Scientist: The target is a tetratricopeptide repeat protein from Erysipelothrix aquatica, and the site comprises helices and nearby loops.

The target sequence is MNHFETEISQTRQLLESRAYNQAHHFVSQLIVQNPYAAIPQNLLAVVLDAMGDSELALIHFRIAWILEPQSRVVNYNLSLLDSHFRTKKYALTPADCAVEHTLSSVRLEKHGNVSIIVPIHRSPSLFNR

The starting antibody Fv is VH: QVQLVQSGGGVVQPRRSLRLSCAASGFTFSKHFMHWVRQAPGKGLEWVAVILPNSNYKYYADSVKGRFTVSRDNSKNTLYLQMNSLRAEDTSVYYCARGSIKVEYGGLLSLYLDTWGQGTLVTVSS VL: QPVLTQPPSASGSPGQRVTISCSGSSSNIEYGFVNWYQQLPGTAPKLLIYSNNKRPSGVPDRFSGSKSGTSASLAISGLQSEDEAVYYCAAADFTGPLRPVFGGGTKLTVL

Co-folded model of the target and the binder:
Amino acid sequence: MNHFETEISQTRQLLESRAYNQAHHFVSQLIVQNPYAAIPQNLLAVVLDAMGDSELALIHFRIAWILEPQSRVVNYNLSLLDSHFRTKKYALTPADCAVEHTLSSVRLEKHGNVSIIVPIHRSPSLFNR
Amino acid sequence: QVQLVQSGGGVVQPRRSLRLSCAASGFTFSKHFMHWVRQAPGKGLEWVAVILPNSNYKYYADSVKGRFTVSRDNSKNTLYLQMNSLRAEDTSVYYCARGSIKVEYGGLLSLYLDTWGQGTLVTVSS
Amino acid sequence: QPVLTQPPSASGSPGQRVTISCSGSSSNIEYGFVNWYQQLPGTAPKLLIYSNNKRPSGVPDRFSGSKSGTSASLAISGLQSEDEAVYYCAAADFTGPLRPVFGGGTKLTVL
Repeated sequence: MNHFETEISQTRQLLESRAYNQAHHFVSQLIVQNPYAAIPQNLLAVVLDAMGDSELALIHFRIAWILEPQSRVVNYNLSLLDSHFRTKKYALTPADCAVEHTLSSVRLEKHGNVSIIVPIHRSPSLFNR
Repeated sequence: QVQLVQSGGGVVQPRRSLRLSCAASGFTFSKHFMHWVRQAPGKGLEWVAVILPNSNYKYYADSVKGRFTVSRDNSKNTLYLQMNSLRAEDTSVYYCARGSIKVEYGGLLSLYLDTWGQGTLVTVSS
Repeated sequence: QPVLTQPPSASGSPGQRVTISCSGSSSNIEYGFVNWYQQLPGTAPKLLIYSNNKRPSGVPDRFSGSKSGTSASLAISGLQSEDEAVYYCAAADFTGPLRPVFGGGTKLTVL
């Protein structure tokens, strides 16, 4: 049973201290060691989003989902792409999935099996493709 | 050394069923994605299905969804494709293939089919 | 119909260098990795190149691959008559279930 509790805690500490390059390196090595595990891919997605690479982050969220389609954490993070939140805090553990988010104005955008909510009050923000 | 040996093909009438088998040897079968890819006569390669190594997760091309079922028996190192409600357009050589993953720079996964079976012809004809 | 686009044919004389192109998108080639498969007449496909430019054991170094942006290229130097085959590019499709998507294939004729 691989739970990655220590590695998740380390990743969280690095993210909180804004040590993004260190977080990226740490999680990249975790993926090398665990190529079929969903949790390392989810961690890398969160790190990449914090670094501003949201398009690449989405790819890694999708990889995590394919590796473990019923993961509560991964499904929660993908659902945040569909939400009207003022702030987003992606989950690293199941406990993080209980974190409340303040709604913001957004609209729905589809990316394969995932929908993203984008601002409702801006008429050109329609992503129904 | 790594080998995929296929069986189960043949000529079958439309709306009937057929099961293909793919026996694996020379590697740890239970650790690999396994794929089915088909090729209609004179045409290119078309991905059909994948089954993940340690799960019951299975994915299918839209053209076969609901009619084909991929399965594996890890105790027998064997991959199966159950093909129901066969149509003339399912006529193809069917290949099983071993999926492999390599972790590359930046943590991205390189996914490729490194070993292929010899192919099994399925002809759906009245 | 194919997500990856290849020319339908290519040709060269023995000893020459030929290249085969493969065009895709950000969701497969740019953010992913390109593989190449060789299919000799009457045989199963064989992995020729993986991870853009890596050769499996047993593949001669006259086969090389490259990637730039959403495009990839297979180069065959020192062309030999046994290189006459169909060549497929492939990549994972990250908009779906990590399935391989294939180009339409390029039939290489050695003159």

Colleague: Every structure and binding outcome here is computed, not measured. H: and L: mark the antibody's heavy and light chains, target residues have no prefix, and numbering is sequential along each chain.

Scientist: Would dropping the candidate with L:F94K and L:L98M mean missing a better binder?

Colleague: No, predicted binding declines. Neither this CDR-L3 variant nor the starting design docks reliably, so contacts cannot explain why.

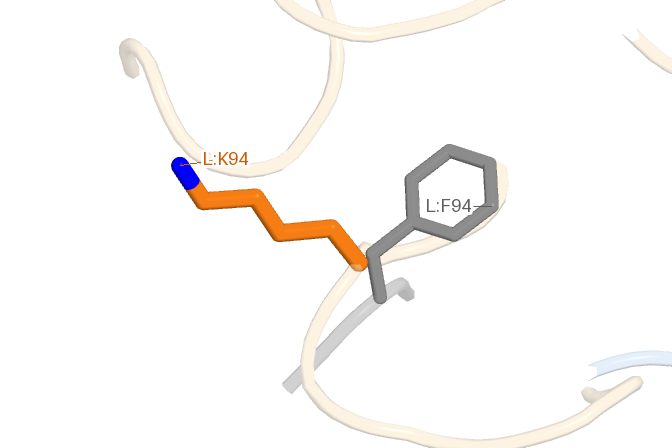
Close-up of L:F94K, old side chain gray and overlaid on the new pose, new one orange, with no target residue (blue elsewhere) near enough to draw. Dashes in these pictures mark polar contacts in a single prediction; the text goes by what most predictions agree on, which may be fewer bonds.

Scientist: Tell me if L:F94P with L:L98I compromises binding.

Colleague: Yes, in the prediction. Proline removes an aromatic ring and constrains the CDR-L3 backbone, but there is still no dependable pose to interpret.

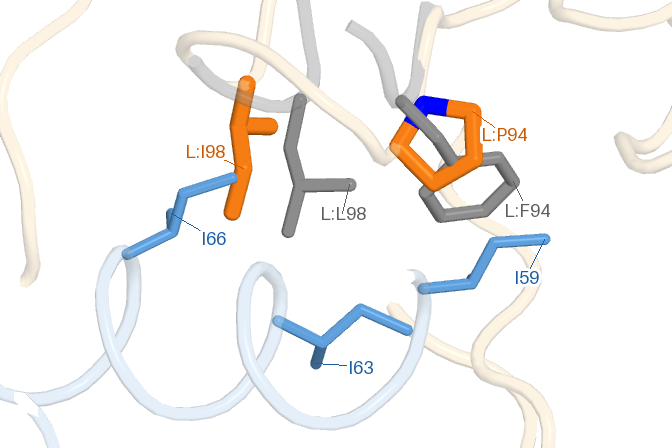
L:F94P and L:L98I with target Ile59, Ile63 and Ile66.

Scientist: Is L:Y31R with L:L98V predicted to improve on the running best?

Colleague: No, it is a step backward. CDR-L1 gains a positive charge and CDR-L3 a smaller side chain, with the binding mode unresolved.

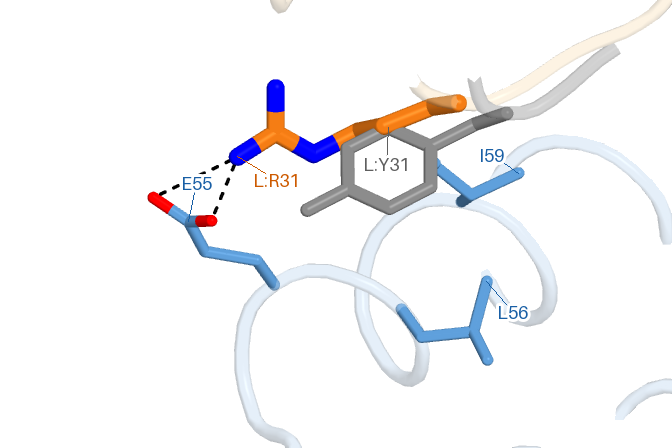
L:Y31R with target Glu55, Leu56 and Ile59.

Scientist: I'm tempted to drop L:Y31A with L:F94N. Should I?

Colleague: Yes, computed binding weakens. Two light-chain aromatics go at once, possibly costing hydrophobic surface, though the placement is too uncertain to tell.

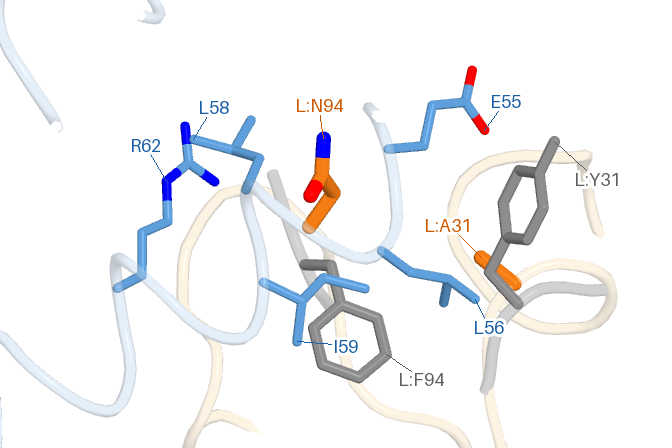
L:Y31A and L:F94N, old binder overlaid on the new pose, with target Glu55, Leu56, Ile59 and Arg62.

Scientist: Does L:Y31F with L:T95E compromise binding?

Colleague: It is predicted to. CDR-L1 loses a hydroxyl and CDR-L3 gains an acid, without settling the pose. The start remains the running best.

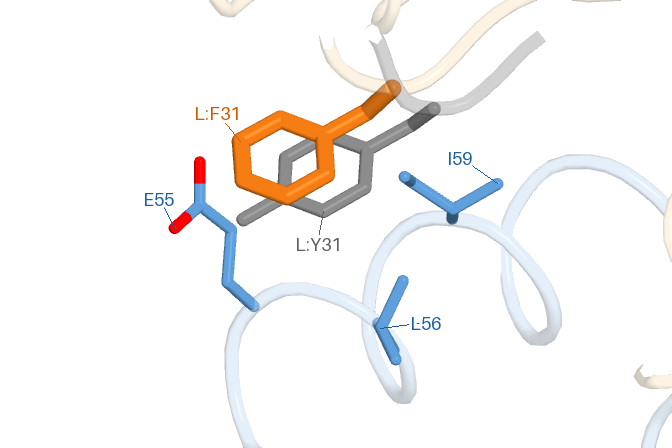
L:Y31F with target Glu55, Leu56 and Ile59.

Scientist: Is L:T95S alone an improvement?

Colleague: Yes, a large predicted one, and it becomes the running best. A defined pose appears, with a backbone hydrogen bond between L:Ser95 and Arg62. Removing threonine's branching methyl may let CDR-L3 adopt a shape that fits the helix.

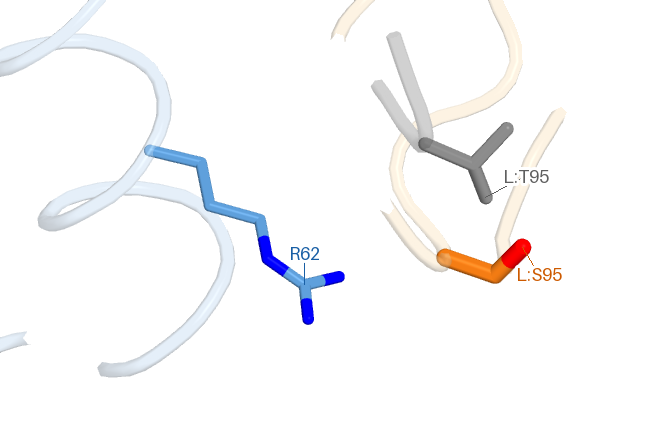
L:T95S with target Arg62.

Scientist: Would I miss a better binder by discarding H:I101L with H:K102N?

Colleague: No, predicted binding falls sharply. In CDR-H3, H:Leu101 rests against Tyr36, where isoleucine only grazes Tyr36 and Leu67, but H:Asn102 loses lysine's faint contact with Tyr36. The pose shifts, and the backbone hydrogen bond between L:Phe94 and Arg62 disappears. That disruption may outweigh the local gain.

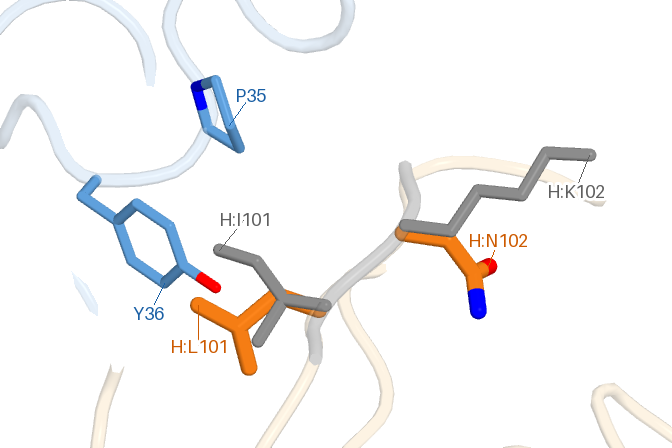
H:I101L and H:K102N, old binder overlaid on the new pose, with target Pro35 and Tyr36.

Scientist: Tell me whether L:G96S harms binding.

Colleague: Yes, severely in the model. L:Gly96 only brushes Arg62, yet serine leaves no reliable pose. CDR-L3 probably needs glycine's small size or backbone freedom here.

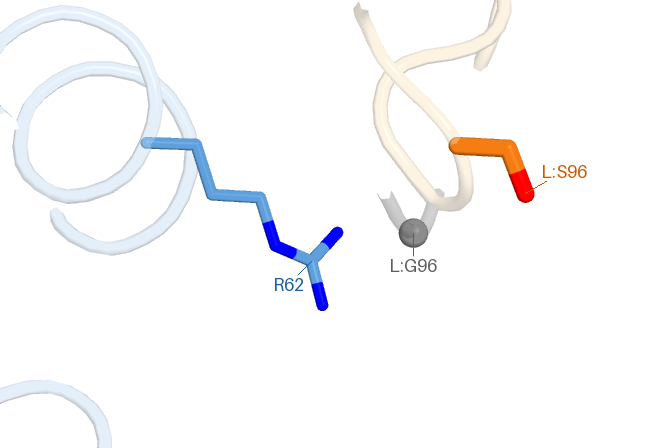
L:G96S overlaid on the earlier pose, with target Arg62.

Scientist: Does H:N56D with H:V103I improve on the running best?

Colleague: Yes, predicted binding is far stronger, and both carry forward. Neither asparagine nor aspartate at H:56, in CDR-H2, holds a target contact. H:Ile103 lies against Pro35 and Tyr36 as valine does, while L:Phe94 loses its backbone bond to Arg62. Isoleucine's extra carbon might fill space beside those rings, but the contacts don't explain the gain, and neither substitution is isolated.

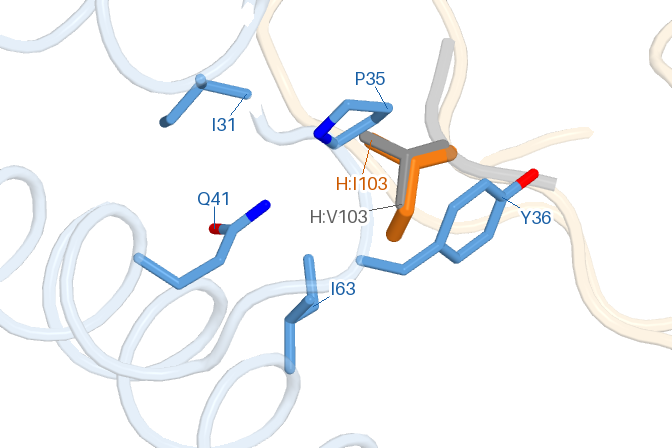
H:V103I with target Ile31, Pro35, Tyr36, Gln41 and Ile63.

Scientist: Should H:I103P with L:S26R stay on the panel?

Colleague: No, expected binding declines. Proline still meets Pro35 and Tyr36. In CDR-L1, arginine replaces serine's hydrogen bond to Glu55 with packing there and salt bridges to Asp53 and Glu55. H:Leu109 also reaches Leu67, and L:Phe94 regains its Arg62 bond. However, the pose moves and L:Tyr31 stops packing against Glu55, so the added contacts may come at the cost of overall fit.

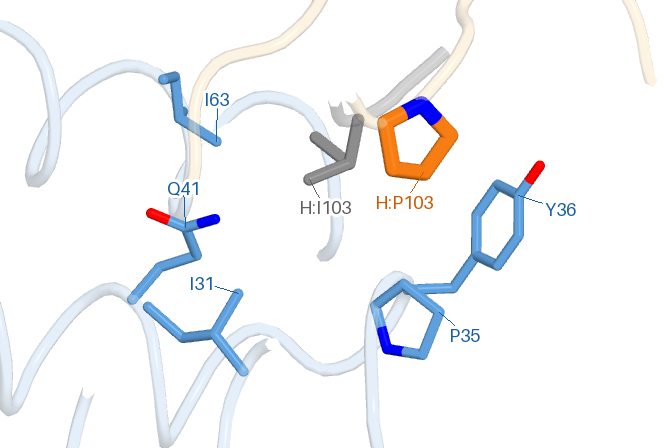
H:I103P with target Ile31, Pro35, Tyr36, Gln41 and Ile63.

Scientist: Is binding compromised by H:I103M with L:F94E?

Colleague: Yes, the predicted loss is large. Isoleucine's packing against Pro35 and Tyr36, and phenylalanine's against Ile59, give way to an unresolved pose. A carboxylate probably suits hydrophobic Ile59 poorly, though flexible methionine could contribute.

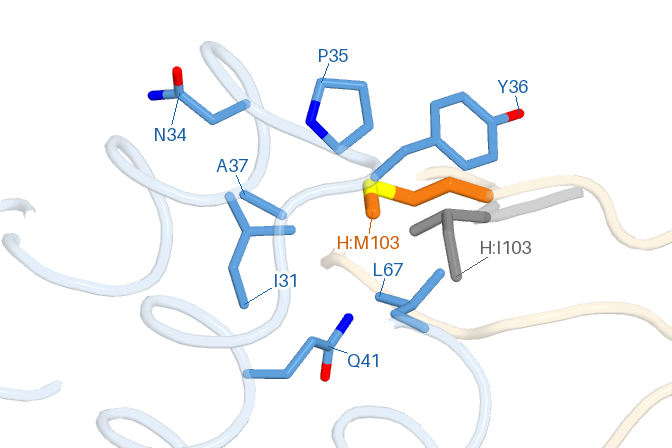
H:I103M overlaid on the earlier pose, with target residues including Pro35, Tyr36 and Gln41.

Scientist: Would H:I103F with L:G96Y be an improvement?

Colleague: No, it is computed to be far worse. The running best has H:Ile103 against Pro35 and Tyr36 and a backbone hydrogen bond between L:Gly96 and Arg62, whereas this candidate has no trustworthy placement. Either ring could crowd the interface, and the serine result makes losing glycine suspect.

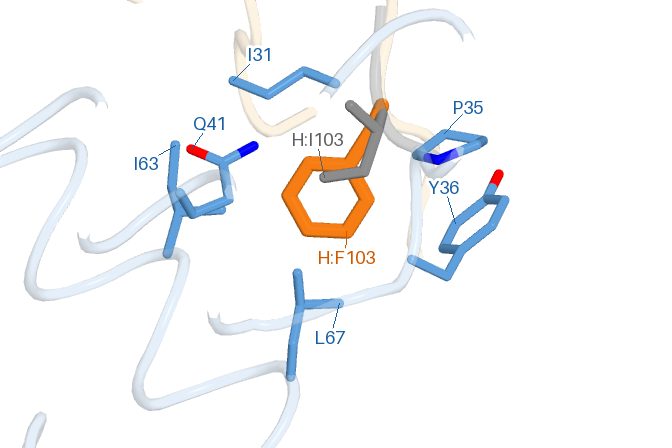
H:I103F overlaid on the earlier pose, with target residues including Pro35, Tyr36 and Leu67.

Scientist: If I drop H:F33I, do I lose a better binder?

Colleague: No, modelled binding weakens. H:Phe33 in CDR-H1 presses against Ile66, while isoleucine makes no lasting contact. It is hydrophobic too, but apparently lacks the ring's reach.

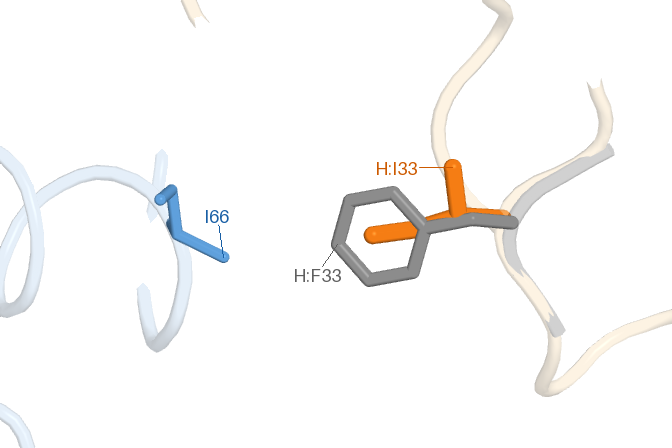
H:F33I with target Ile66.

Scientist: Tell me if L:F94W with L:P100W compromises binding.

Colleague: It doesn't; predicted binding strengthens, making this the running best. Where phenylalanine packs only against Ile59, L:Trp94 covers Ile59, Arg62, Ile63 and Ile66, with a backbone bond to Arg62. H:Ile103 gains a backbone bond to Tyr36 and L:Pro97 meets Asn128, although H:Tyr59 leaves Trp65 and L:Leu98 leaves Ile66. The broad indole plausibly suits this hydrophobic helix face. L:Trp100, like proline, has no consistent target contact, but could help indirectly.

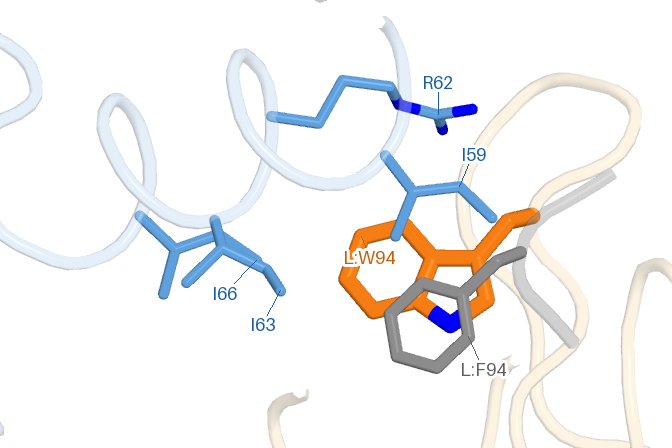
L:F94W with target Ile59, Arg62, Ile63 and Ile66.

Scientist: Is H:N54V with H:G107Q predicted to be an advance?

Colleague: No, a long step backward, with no settled pose. H:Asn54 in CDR-H2 has no stable contact to lose, but H:Gly107 in CDR-H3 makes a backbone hydrogen bond to Gln41. A side chain there may obstruct that close approach, though either substitution could be responsible.

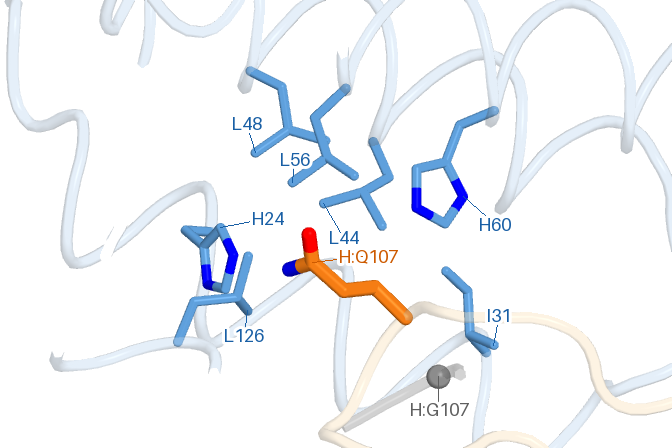
H:G107Q with target residues including Ile31, Leu44, Leu56 and His60.

Scientist: Would omitting L:W94F with L:P97L mean missing a better binder?

Colleague: No, predicted binding declines. Phenylalanine keeps tryptophan's contacts except Ile63, and leucine loses proline's contact with Asn128. H:Tyr57 trades its hydrogen bond to Gln70 for packing, and H:Ile103 loses its bond to Tyr36. Restoring H:Tyr59 against Trp65 and L:Leu98 against Ile66 apparently cannot compensate. This fits a preference for tryptophan without isolating it.

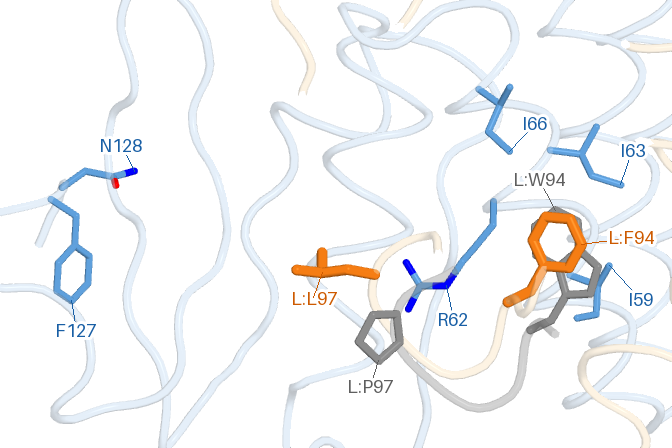
L:W94F and L:P97L with target Ile59, Arg62, Ile63, Ile66, Phe127 and Asn128.

Scientist: Which design is best overall?

Colleague: The one carrying L:T95S, H:N56D, H:V103I, L:F94W and L:P100W, predicted to bind far better than the start through a well-defined interface.

Its sequence is VH: QVQLVQSGGGVVQPRRSLRLSCAASGFTFSKHFMHWVRQAPGKGLEWVAVILPNSDYKYYADSVKGRFTVSRDNSKNTLYLQMNSLRAEDTSVYYCARGSIKIEYGGLLSLYLDTWGQGTLVTVSS VL: QPVLTQPPSASGSPGQRVTISCSGSSSNIEYGFVNWYQQLPGTAPKLLIYSNNKRPSGVPDRFSGSKSGTSASLAISGLQSEDEAVYYCAAADWSGPLRWVFGGGTKLTVL

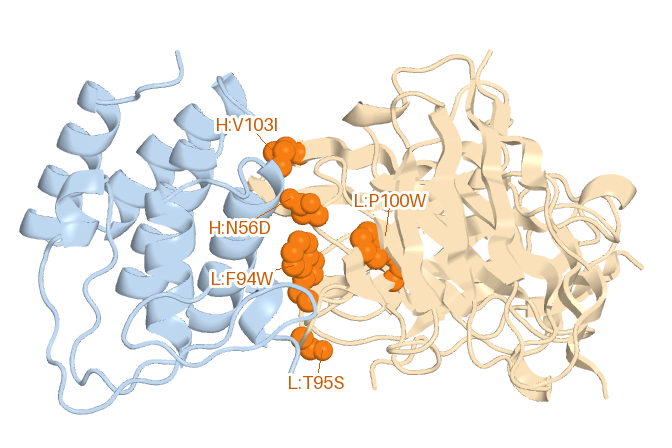
The final complex, target pale blue and binder pale orange, with side chains that differ from the start as orange spheres.

Scientist: What does this target want from a binder?

Colleague: The predictions favor aromatic and aliphatic cover for its helical surface: L:Trp94 across Ile59, Arg62, Ile63 and Ile66, H:Phe33 and H:Leu109 at Ile66, H:Leu108 at His60, and L:Tyr31 over Glu55, Leu56 and Ile59. H:Leu52 and H:Tyr57 meet Trp65, while branched H:Ile103 fits the loop at Pro35 and Tyr36. Hydrogen bonds join L:Ser26 to Glu55 and H:Tyr57 to Gln70.

They also favor small residues where the antibody's loops approach closely: L:Ser95, the clearest single gain, L:Gly96 beside Arg62, and probably H:Gly107 beside Gln41. They disfavor enlarging those glycines or removing the H:Phe33 ring and, less certainly because the substitutions are paired, putting charge at L:94 or replacing L:Tyr31 or H:Ile103.